Interviewer: A valine, wedged in sequence between a glutamate and a tyrosine, marks a largely helical site on our target, a CdiI immunity protein domain-containing protein from Variovorax.

The target is: MKRYELIENLTEVYFGQDYDYFGETGAEIMAEYRKACTPAELEALRVEIVDFMRSHPDLETDFPRRFERPAQPEDFGSTIREFLESVLAALK

The starting nanobody is: QVQLQESGGGLVQPGGSLRLSCAASGFSIRIYAISWVRQAPGEGREWVSSILVAIGKTWYADSVKGRFTIARDNVKNTLYLLMDSLKSDDTAVYYCAKGSLRYSASGYSYWGQGTQVTVSS

The predicted pose of the binder on its target:
Amino acid sequence: MKRYELIENLTEVYFGQDYDYFGETGAEIMAEYRKACTPAELEALRVEIVDFMRSHPDLETDFPRRFERPAQPEDFGSTIREFLESVLAALK
Amino acid sequence: QVQLQESGGGLVQPGGSLRLSCAASGFSIRIYAISWVRQAPGEGREWVSSILVAIGKTWYADSVKGRFTIARDNVKNTLYLLMDSLKSDDTAVYYCAKGSLRYSASGYSYWGQGTQVTVSS
């Protein structure tokens, strides 16, 4: 589980079954995530996401094979691509 | 290599106290959820407590609220479970686990080896 560990943690904990402990919207959840992270950890997550998206052109098939499907609040769209792009935007 | 190692268990009388430790190596506990889970002889695993380490937010099972406290030492990369007012029903092997914030048999990616707590007069 060394590769993509930060994506795994994000989907299992922050956007998992218990996501509502962190917020009602994806933006609120990411605000809590950012509070937990150093700048280096935030950059590492960004790098993992960019690498995964570059390496897996069919995100809708490949992401759920590797990670649990995230809970997606409405502001984070309905597709895996929309979810990942929304996370990247929140990391800026 | 990722490891969790529990320690601090033992034999204690009812009403007594213990402090369990969960030492992590191979990863920083800071951005993860870590849970304490226990298993009594012949029973399934029971969620006890969880912490979101970086912000210190904690959750407790109703059966231990007010008696158990989870604490952290980020410098030592270690969590503690402070157990007060122990009862015979608290007798179990106690594990720390990395993953889900609440009980989920499939939500924990790593488990410690466990430490035995026995509450007996």
């Amino acid at each position: 589980m060394k590769r993509y560990e930060l994506i795994e943690n994000l989907t299992e904990v922050y956007f998992g079954q218990d996501y509502d402990y962190f917020g009602e919207t994806g933006a609120e959840i990411m605000a809590e995530y950012r509070k937990a992270c150093t700048p280096a950890e935030l950059e590492a997550l960004r790098v993992e996401i960019v690498d995964f998206m570059r390496s897996h052109p069919d995100l809708e098939t490949d992401f759920p094979r590797r990670f649990e499907r995230p809970a997606q609040p409405e502001d984070f769209g309905s597709t895996i691509r929309e979810f990942l792009e929304s996370v990247l935007a929140a990391l800026k | 290599q990722v490891q969790l190692q529990e320690s601090g268990g033992g034999l204690v009388q009812p009403g007594g106290s213990l402090r369990l430790s969960c030492a992590a190596s191979g990863f920083s506990i800071r951005i993860y959820a870590i849970s304490w889970v226990r298993q009594a002889p012949g029973e399934g695993r029971e969620w006890v407590s969880s912490i979101l380490v970086a912000i210190g937010k904690t959750w407790y099972a109703d059966s231990v609220k007010g008696r158990f406290t989870i604490a952290r030492d980020n410098v030592k990369n270690t969590l503690y479970l402070l157990m007060d007012s122990l009862k015979s029903d608290d007798t179990a092997v106690y594990y720390c686990a990395k993953g889900s914030l609440r009980y989920s048999a499939s939500g924990y990616s790593y488990w410690g080896q466990g430490t035995q707590v026995t509450v007996s007069s």

Designer: Nothing here is measured; all structures and binding effects are computed. Numbering is sequential along each chain, with no antibody scheme.

Interviewer: What does A33P/A54S/S100N do to the nanobody?

Designer: The predicted effect is positive, making this the current lead. In CDR1, P33 rests on target V13 as alanine did. In CDR2, S54 loosens its contact with target A36 and grazes Y14, while N100 in CDR3 brushes target Q17 and D18. The binder shifts, its Y32 gaining hydrogen bonds to target E8 and the E5 backbone as its K98 loses a salt bridge to E5. No single change can take the credit.

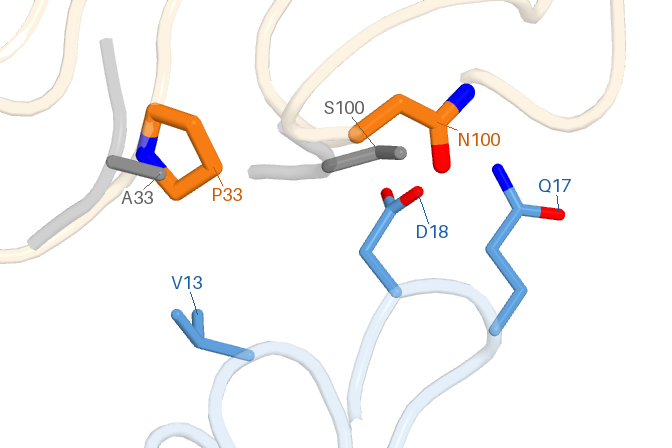
S100N and A33P near target V13, Q17 and D18, with old side chains gray, new ones orange and target residues blue. Throughout, dashed lines are the polar contacts of just the one model drawn; the description keeps to bonds found in a majority of the models.

Interviewer: And adding L52W/K98Y/R102N?

Designer: That is a far poorer predicted binder, with no reliable placement. L52 and K98 only skim the target in the lead, but R102 pairs with target D18 and leans on Y21. Losing that, or adding two bulky rings, may be responsible.

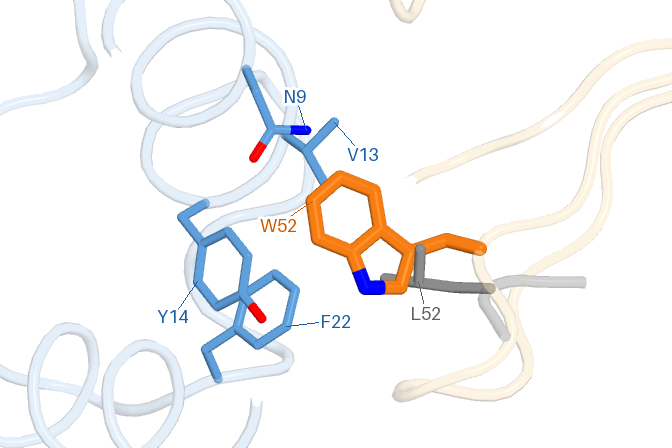
L52W beside target V13, Y14 and F22.

Interviewer: How about R30I/R102F/S109D?

Designer: It badly underperforms in silico, and its position is uncertain. Binder S109 has no stable partner, but replacing both arginines removes salt bridges to target E41 and D18, perhaps more than this lead can spare.

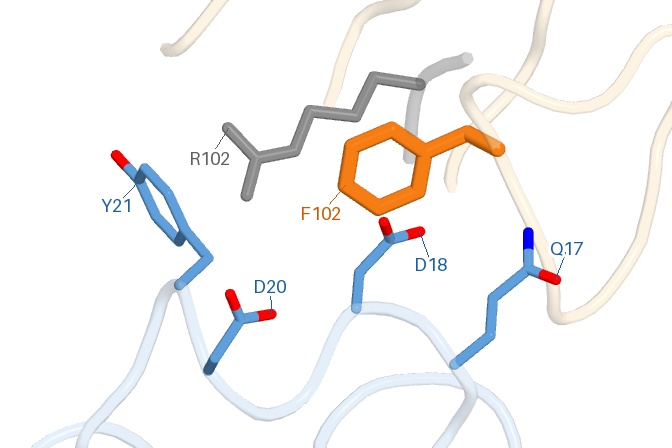
R102F overlaid on the earlier pose, near target D18 and Y21.

Interviewer: What about R30I/L101S/G107K?

Designer: Predicted affinity is much higher, and this becomes the current lead. I30 lies against target A36, giving up arginine's bonds to that backbone and to E41. S101 releases target D18 and F22, while K107 finds an opposite charge in target E68. The binder resettles, with its I31 backbone bonding to target Y14 and its V2 meeting target M1. The gain may come from this whole rearrangement.

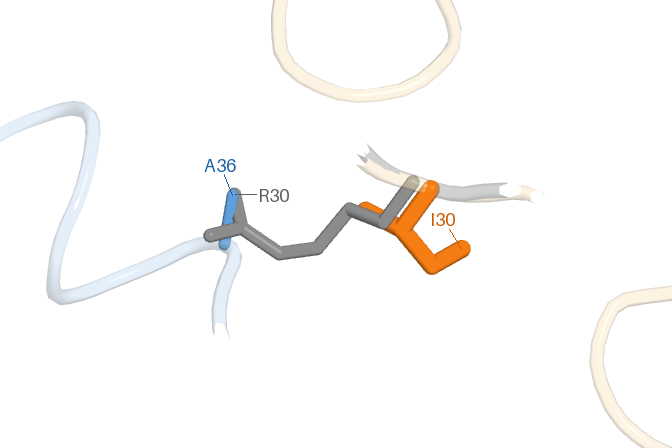
R30I beside target A36, with the old binder overlaid on the new pose.

Interviewer: From there, I31V/Y32R/Y110W?

Designer: It is computed to be strongly unfavorable, without a dependable pose. In the lead, I31 fits against target Y14, A36 and C37, Y32 covers target E5 and N9, and Y110 bonds to the target's K2 backbone. Disturbing any of these could matter.

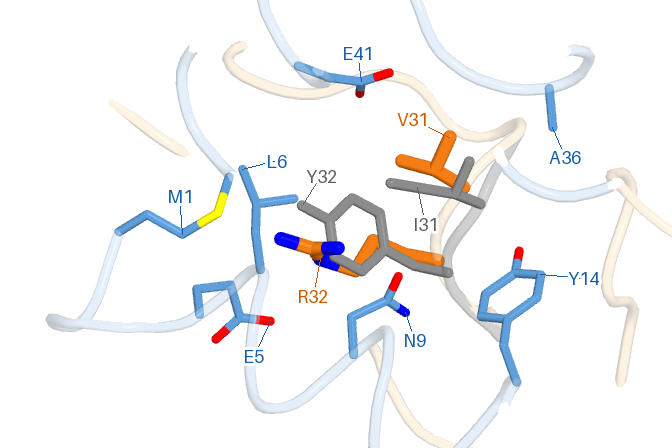
I31V and Y32R overlaid on the earlier pose, near target E5, N9, Y14 and A36.

Interviewer: And S54I/Y110V?

Designer: Predicted affinity is much lower. I54 touches target Y14, F22 and A36 but cannot make serine's hydrogen bond to Y14, and V110 loses the bond to target K2. Extra nonpolar contact apparently fails to replace two hydroxyls.

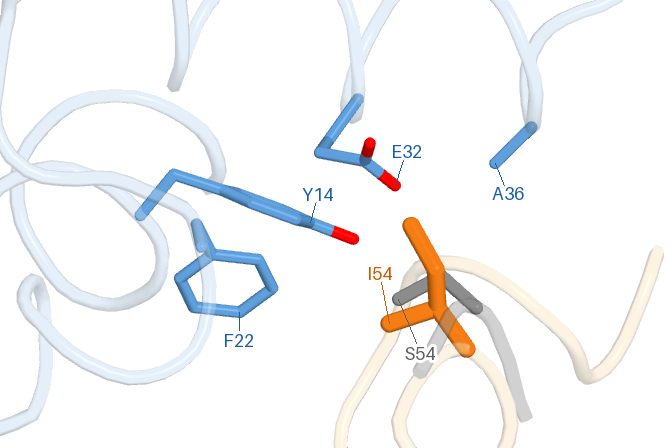
S54I among target Y14, F22 and A36.

Interviewer: What happens with P33A/S54A/K107E?

Designer: The predicted effect is negative. A33 hardly reaches target V13, A54 drops the bond to target Y14, and E107 puts a like charge in place of target E68's partner. The pose also moves, costing binder N100 the hydrogen bonds it now makes to target E5 and E8.

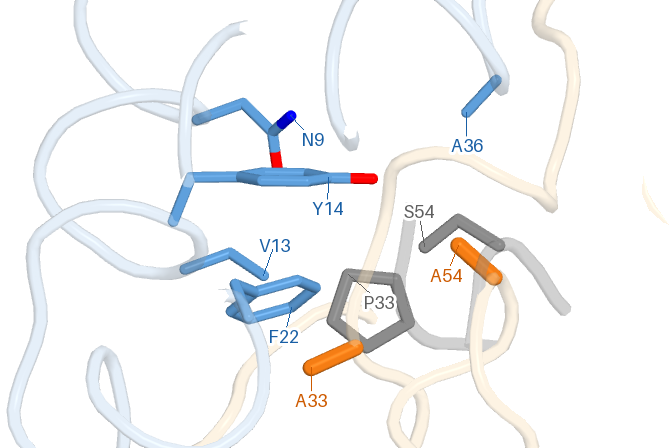
S54A and P33A near target V13 and Y14.

Interviewer: How does F27H/R102S fare?

Designer: It is a much poorer predicted binder and cannot be placed with confidence. F27 only grazes target M1, so removing R102's salt bridge to target D18 is a plausible cause, though not an isolated one.

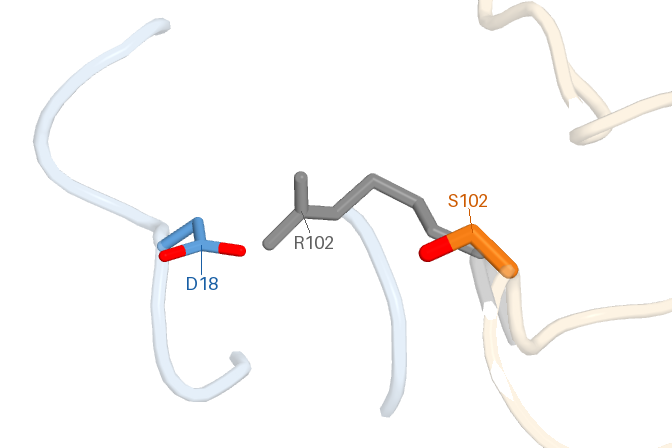
R102S beside target D18.

Interviewer: And S28K/Y32L/S54T?

Designer: This variant underperforms severely in silico, leaving no trustworthy pose. S28 is marginal beside target E41. However, L32 removes the ring lying on target E5 and N9, and T54's added methyl might hinder bonding to target Y14.

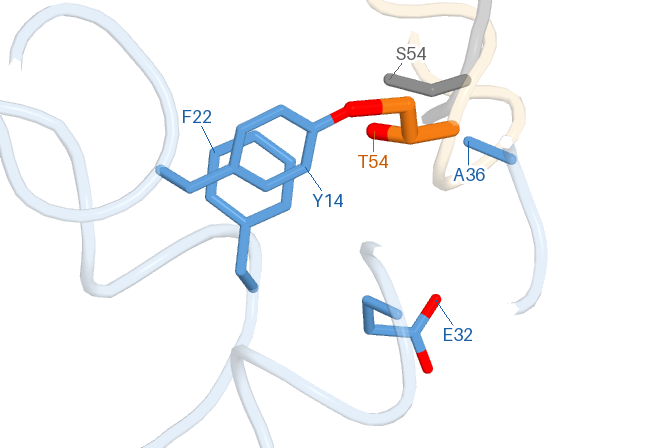
S54T near target Y14, F22 and A36.

Interviewer: What of Y32S/N100R/Y110I?

Designer: The predicted effect is strongly negative, with the binding geometry unresolved. The lead's N100 hydrogen-bonds to target E5, E8 and N9 and nestles against V13. Arginine may be too long for that space despite its attractive charge, and two contacting tyrosines disappear as well.

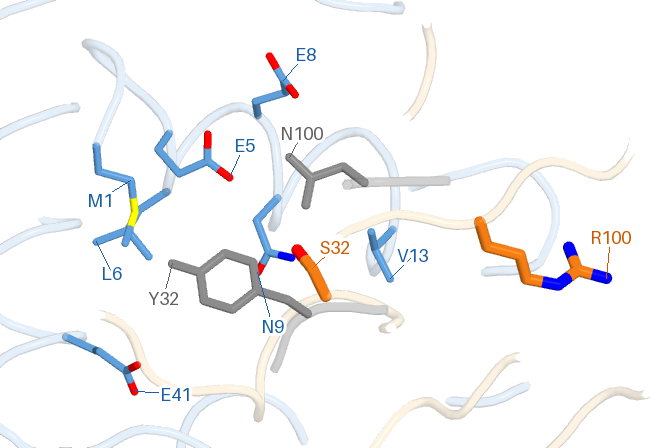
N100R and Y32S overlaid on the earlier pose, near target E5, E8, N9 and V13.

Interviewer: What does R102F/S109D give?

Designer: It outperforms the current lead in silico and replaces it. F102 trades the salt bridge with target D18 for nonpolar contact with V13. D109 turns a hydrogen bond to target K2 into a salt bridge, although the target's acidic E5 and E8 lie close. Binder W59 also regains target Y21. Both changes appeared in the unfavorable R30I/R102F/S109D variant, which lacks only L101S/G107K, so the surrounding loop evidently matters.

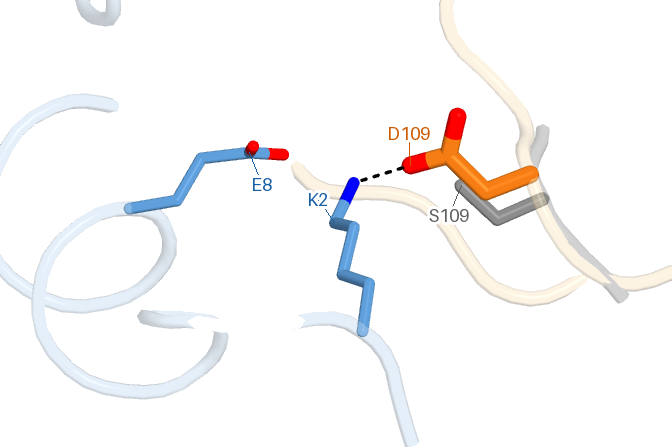
S109D beside target K2 and E8.

Interviewer: On that background, S28N/W59M/D109Y?

Designer: Predicted affinity is far lower. N28 adds hydrogen bonds to target A36 and E41, and Y109 adds one to target E8. But the salt bridge to target K2 goes, M59 leaves target Y21, and F102 leaves target V13. The new bonds seemingly cannot cover those losses.

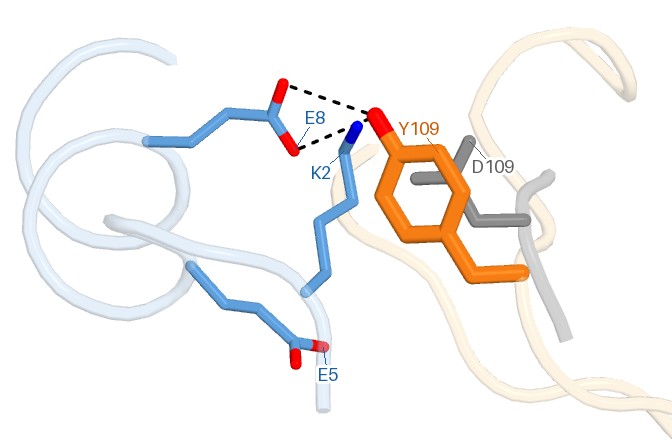
D109Y near target K2, E5 and E8.

Interviewer: And F27L/I30F/D109I?

Designer: That is computed to be highly unfavorable. L27 remains peripheral, the larger F30 only skims target A36, and I109 cannot pair with target K2. Binder K98 also loses its restored salt bridge to target E5. As with tyrosine, giving up the charge at 109 may contribute.

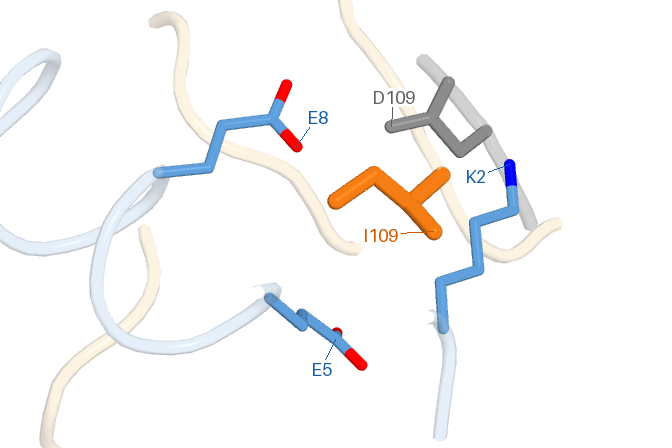
D109I near target K2, E5 and E8.

Interviewer: How about S28K/P33M/K57T?

Designer: It makes a far poorer predicted binder, with no convincing pose. Compact P33 sits on target V13 and K57 lies along target Y21. Methionine may crowd the former contact and threonine fall short of the latter, while S28K's share is unknown.

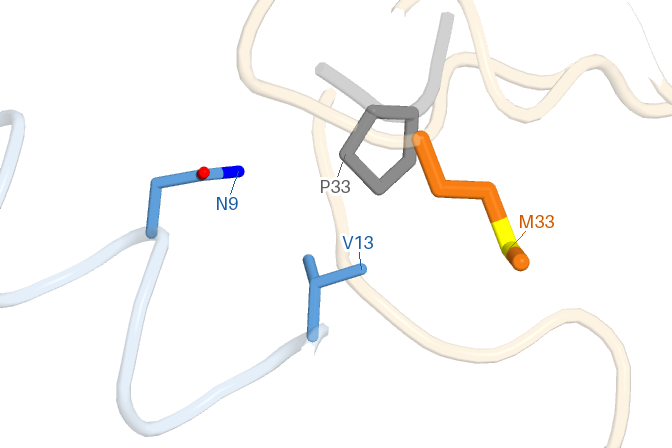
P33M beside target N9 and V13.

Interviewer: What about F27V/S28I/I31L?

Designer: The predicted effect is sharply negative, and the placement unreliable. F27 and S28 scarcely meet the target, whereas I31 contacts target A36 and C37 and bonds through its backbone to N9 and Y14. Leucine's different branching might upset that fit.

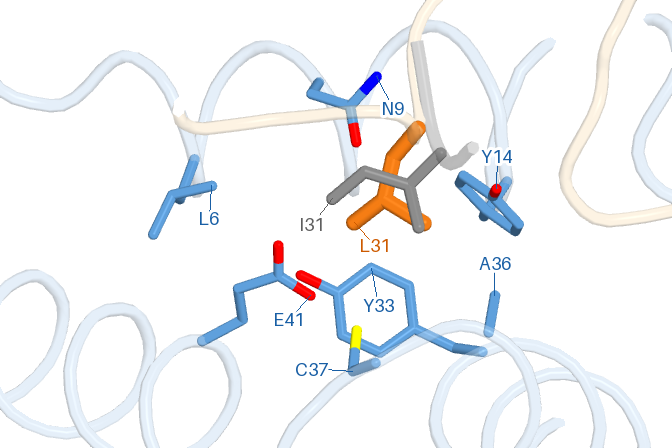
I31L among target N9, Y14, A36 and C37.

Interviewer: And I31R/Y103H?

Designer: It underperforms heavily in silico. R31 reaches target E41 for a salt bridge but gives up A36, C37 and the bond to Y14. H103 stays marginal. The binder shifts and its I30 also leaves target A36, suggesting that this patch prefers a nonpolar partner.

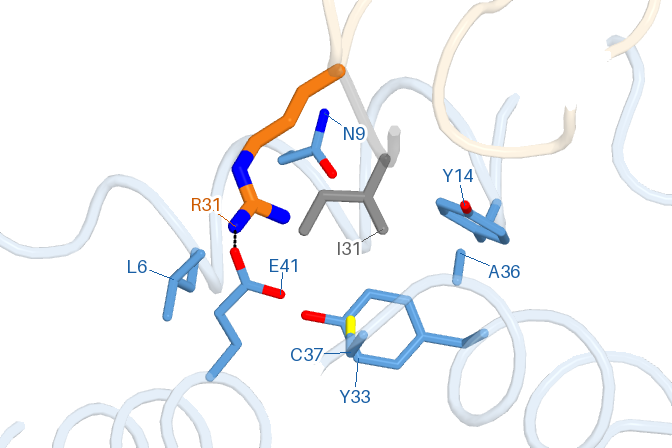
I31R among target Y14, A36, C37 and E41.

Interviewer: What comes of I30R/S54A/N100S?

Designer: Predicted affinity is much lower with these starting residues restored. R30 bonds to the target's A36 backbone, but A54 and the I31 backbone both lose their bonds to target Y14. S100 keeps only target E8, probably being too short to span the helix as asparagine does.

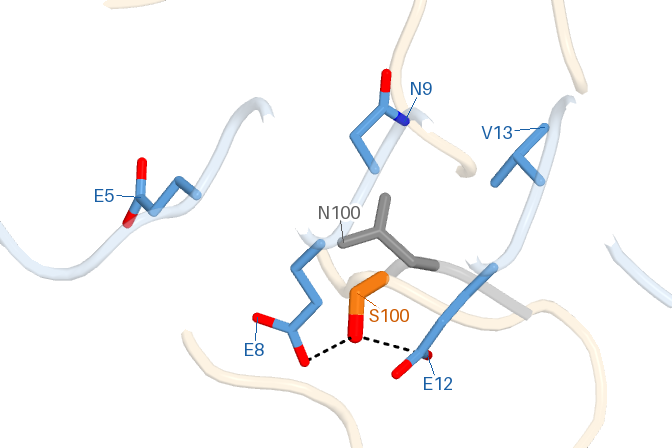
N100S near target E5, E8, N9 and V13.

Interviewer: And Y32F/I55N/Y103F?

Designer: It is computed to be very unfavorable. F32 still covers target E5 and N9, N55 keeps target F22 but loses Y21, and F103 sheds only faint contacts. Binder V2 also leaves target M1. These modest differences do not readily explain so large a drop.

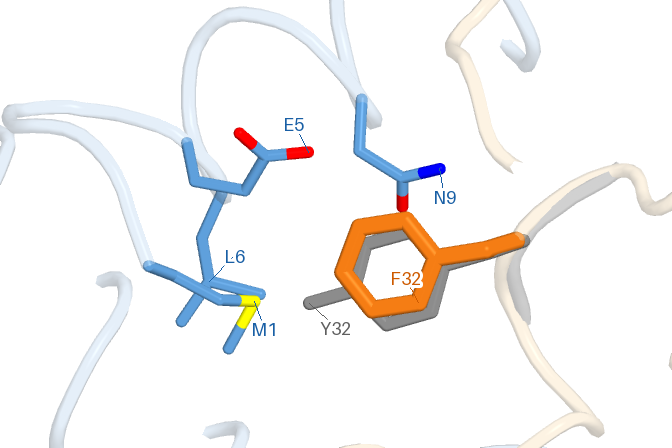
Y32F beside target E5 and N9.

Interviewer: Which design comes out best overall?

Designer: The one carrying R30I/A33P/A54S/S100N/L101S/R102F/G107K/S109D, a far better predicted binder than the start, with a confidently modelled interface.

Its sequence is: QVQLQESGGGLVQPGGSLRLSCAASGFSIIIYPISWVRQAPGEGREWVSSILVSIGKTWYADSVKGRFTIARDNVKNTLYLLMDSLKSDDTAVYYCAKGNSFYSASKYDYWGQGTQVTVSS

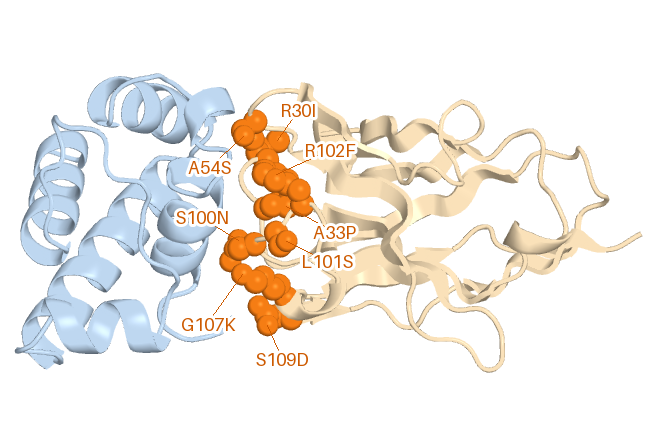
The final complex, with the target pale blue, the binder pale orange and side chains that differ from the start as orange spheres.

Interviewer: So what does this target want from a binder?

Designer: The predictions favor isoleucines at binder 30 and 31 against the target's A36 and C37 patch, Y32 over target E5 and N9, and P33 and F102 on target V13. Binder L52, I55, K57 and W59 cover the target's aromatic Y21 and F22.

They also favor small polar side chains where hydrogen bonds form: S54 for target Y14, and N100 for target E5, E8 and N9. Binder K98, K107 and D109 complement target E5, E68 and K2 respectively, while binder Y110 holds the K2 backbone.

They disfavor replacing I31 or Y32, enlarging positions 33, 54 or 100, and trading established contacts for new ones merely because charges match. Since the changes come in groups, each preference is an inference and may hold only alongside the others.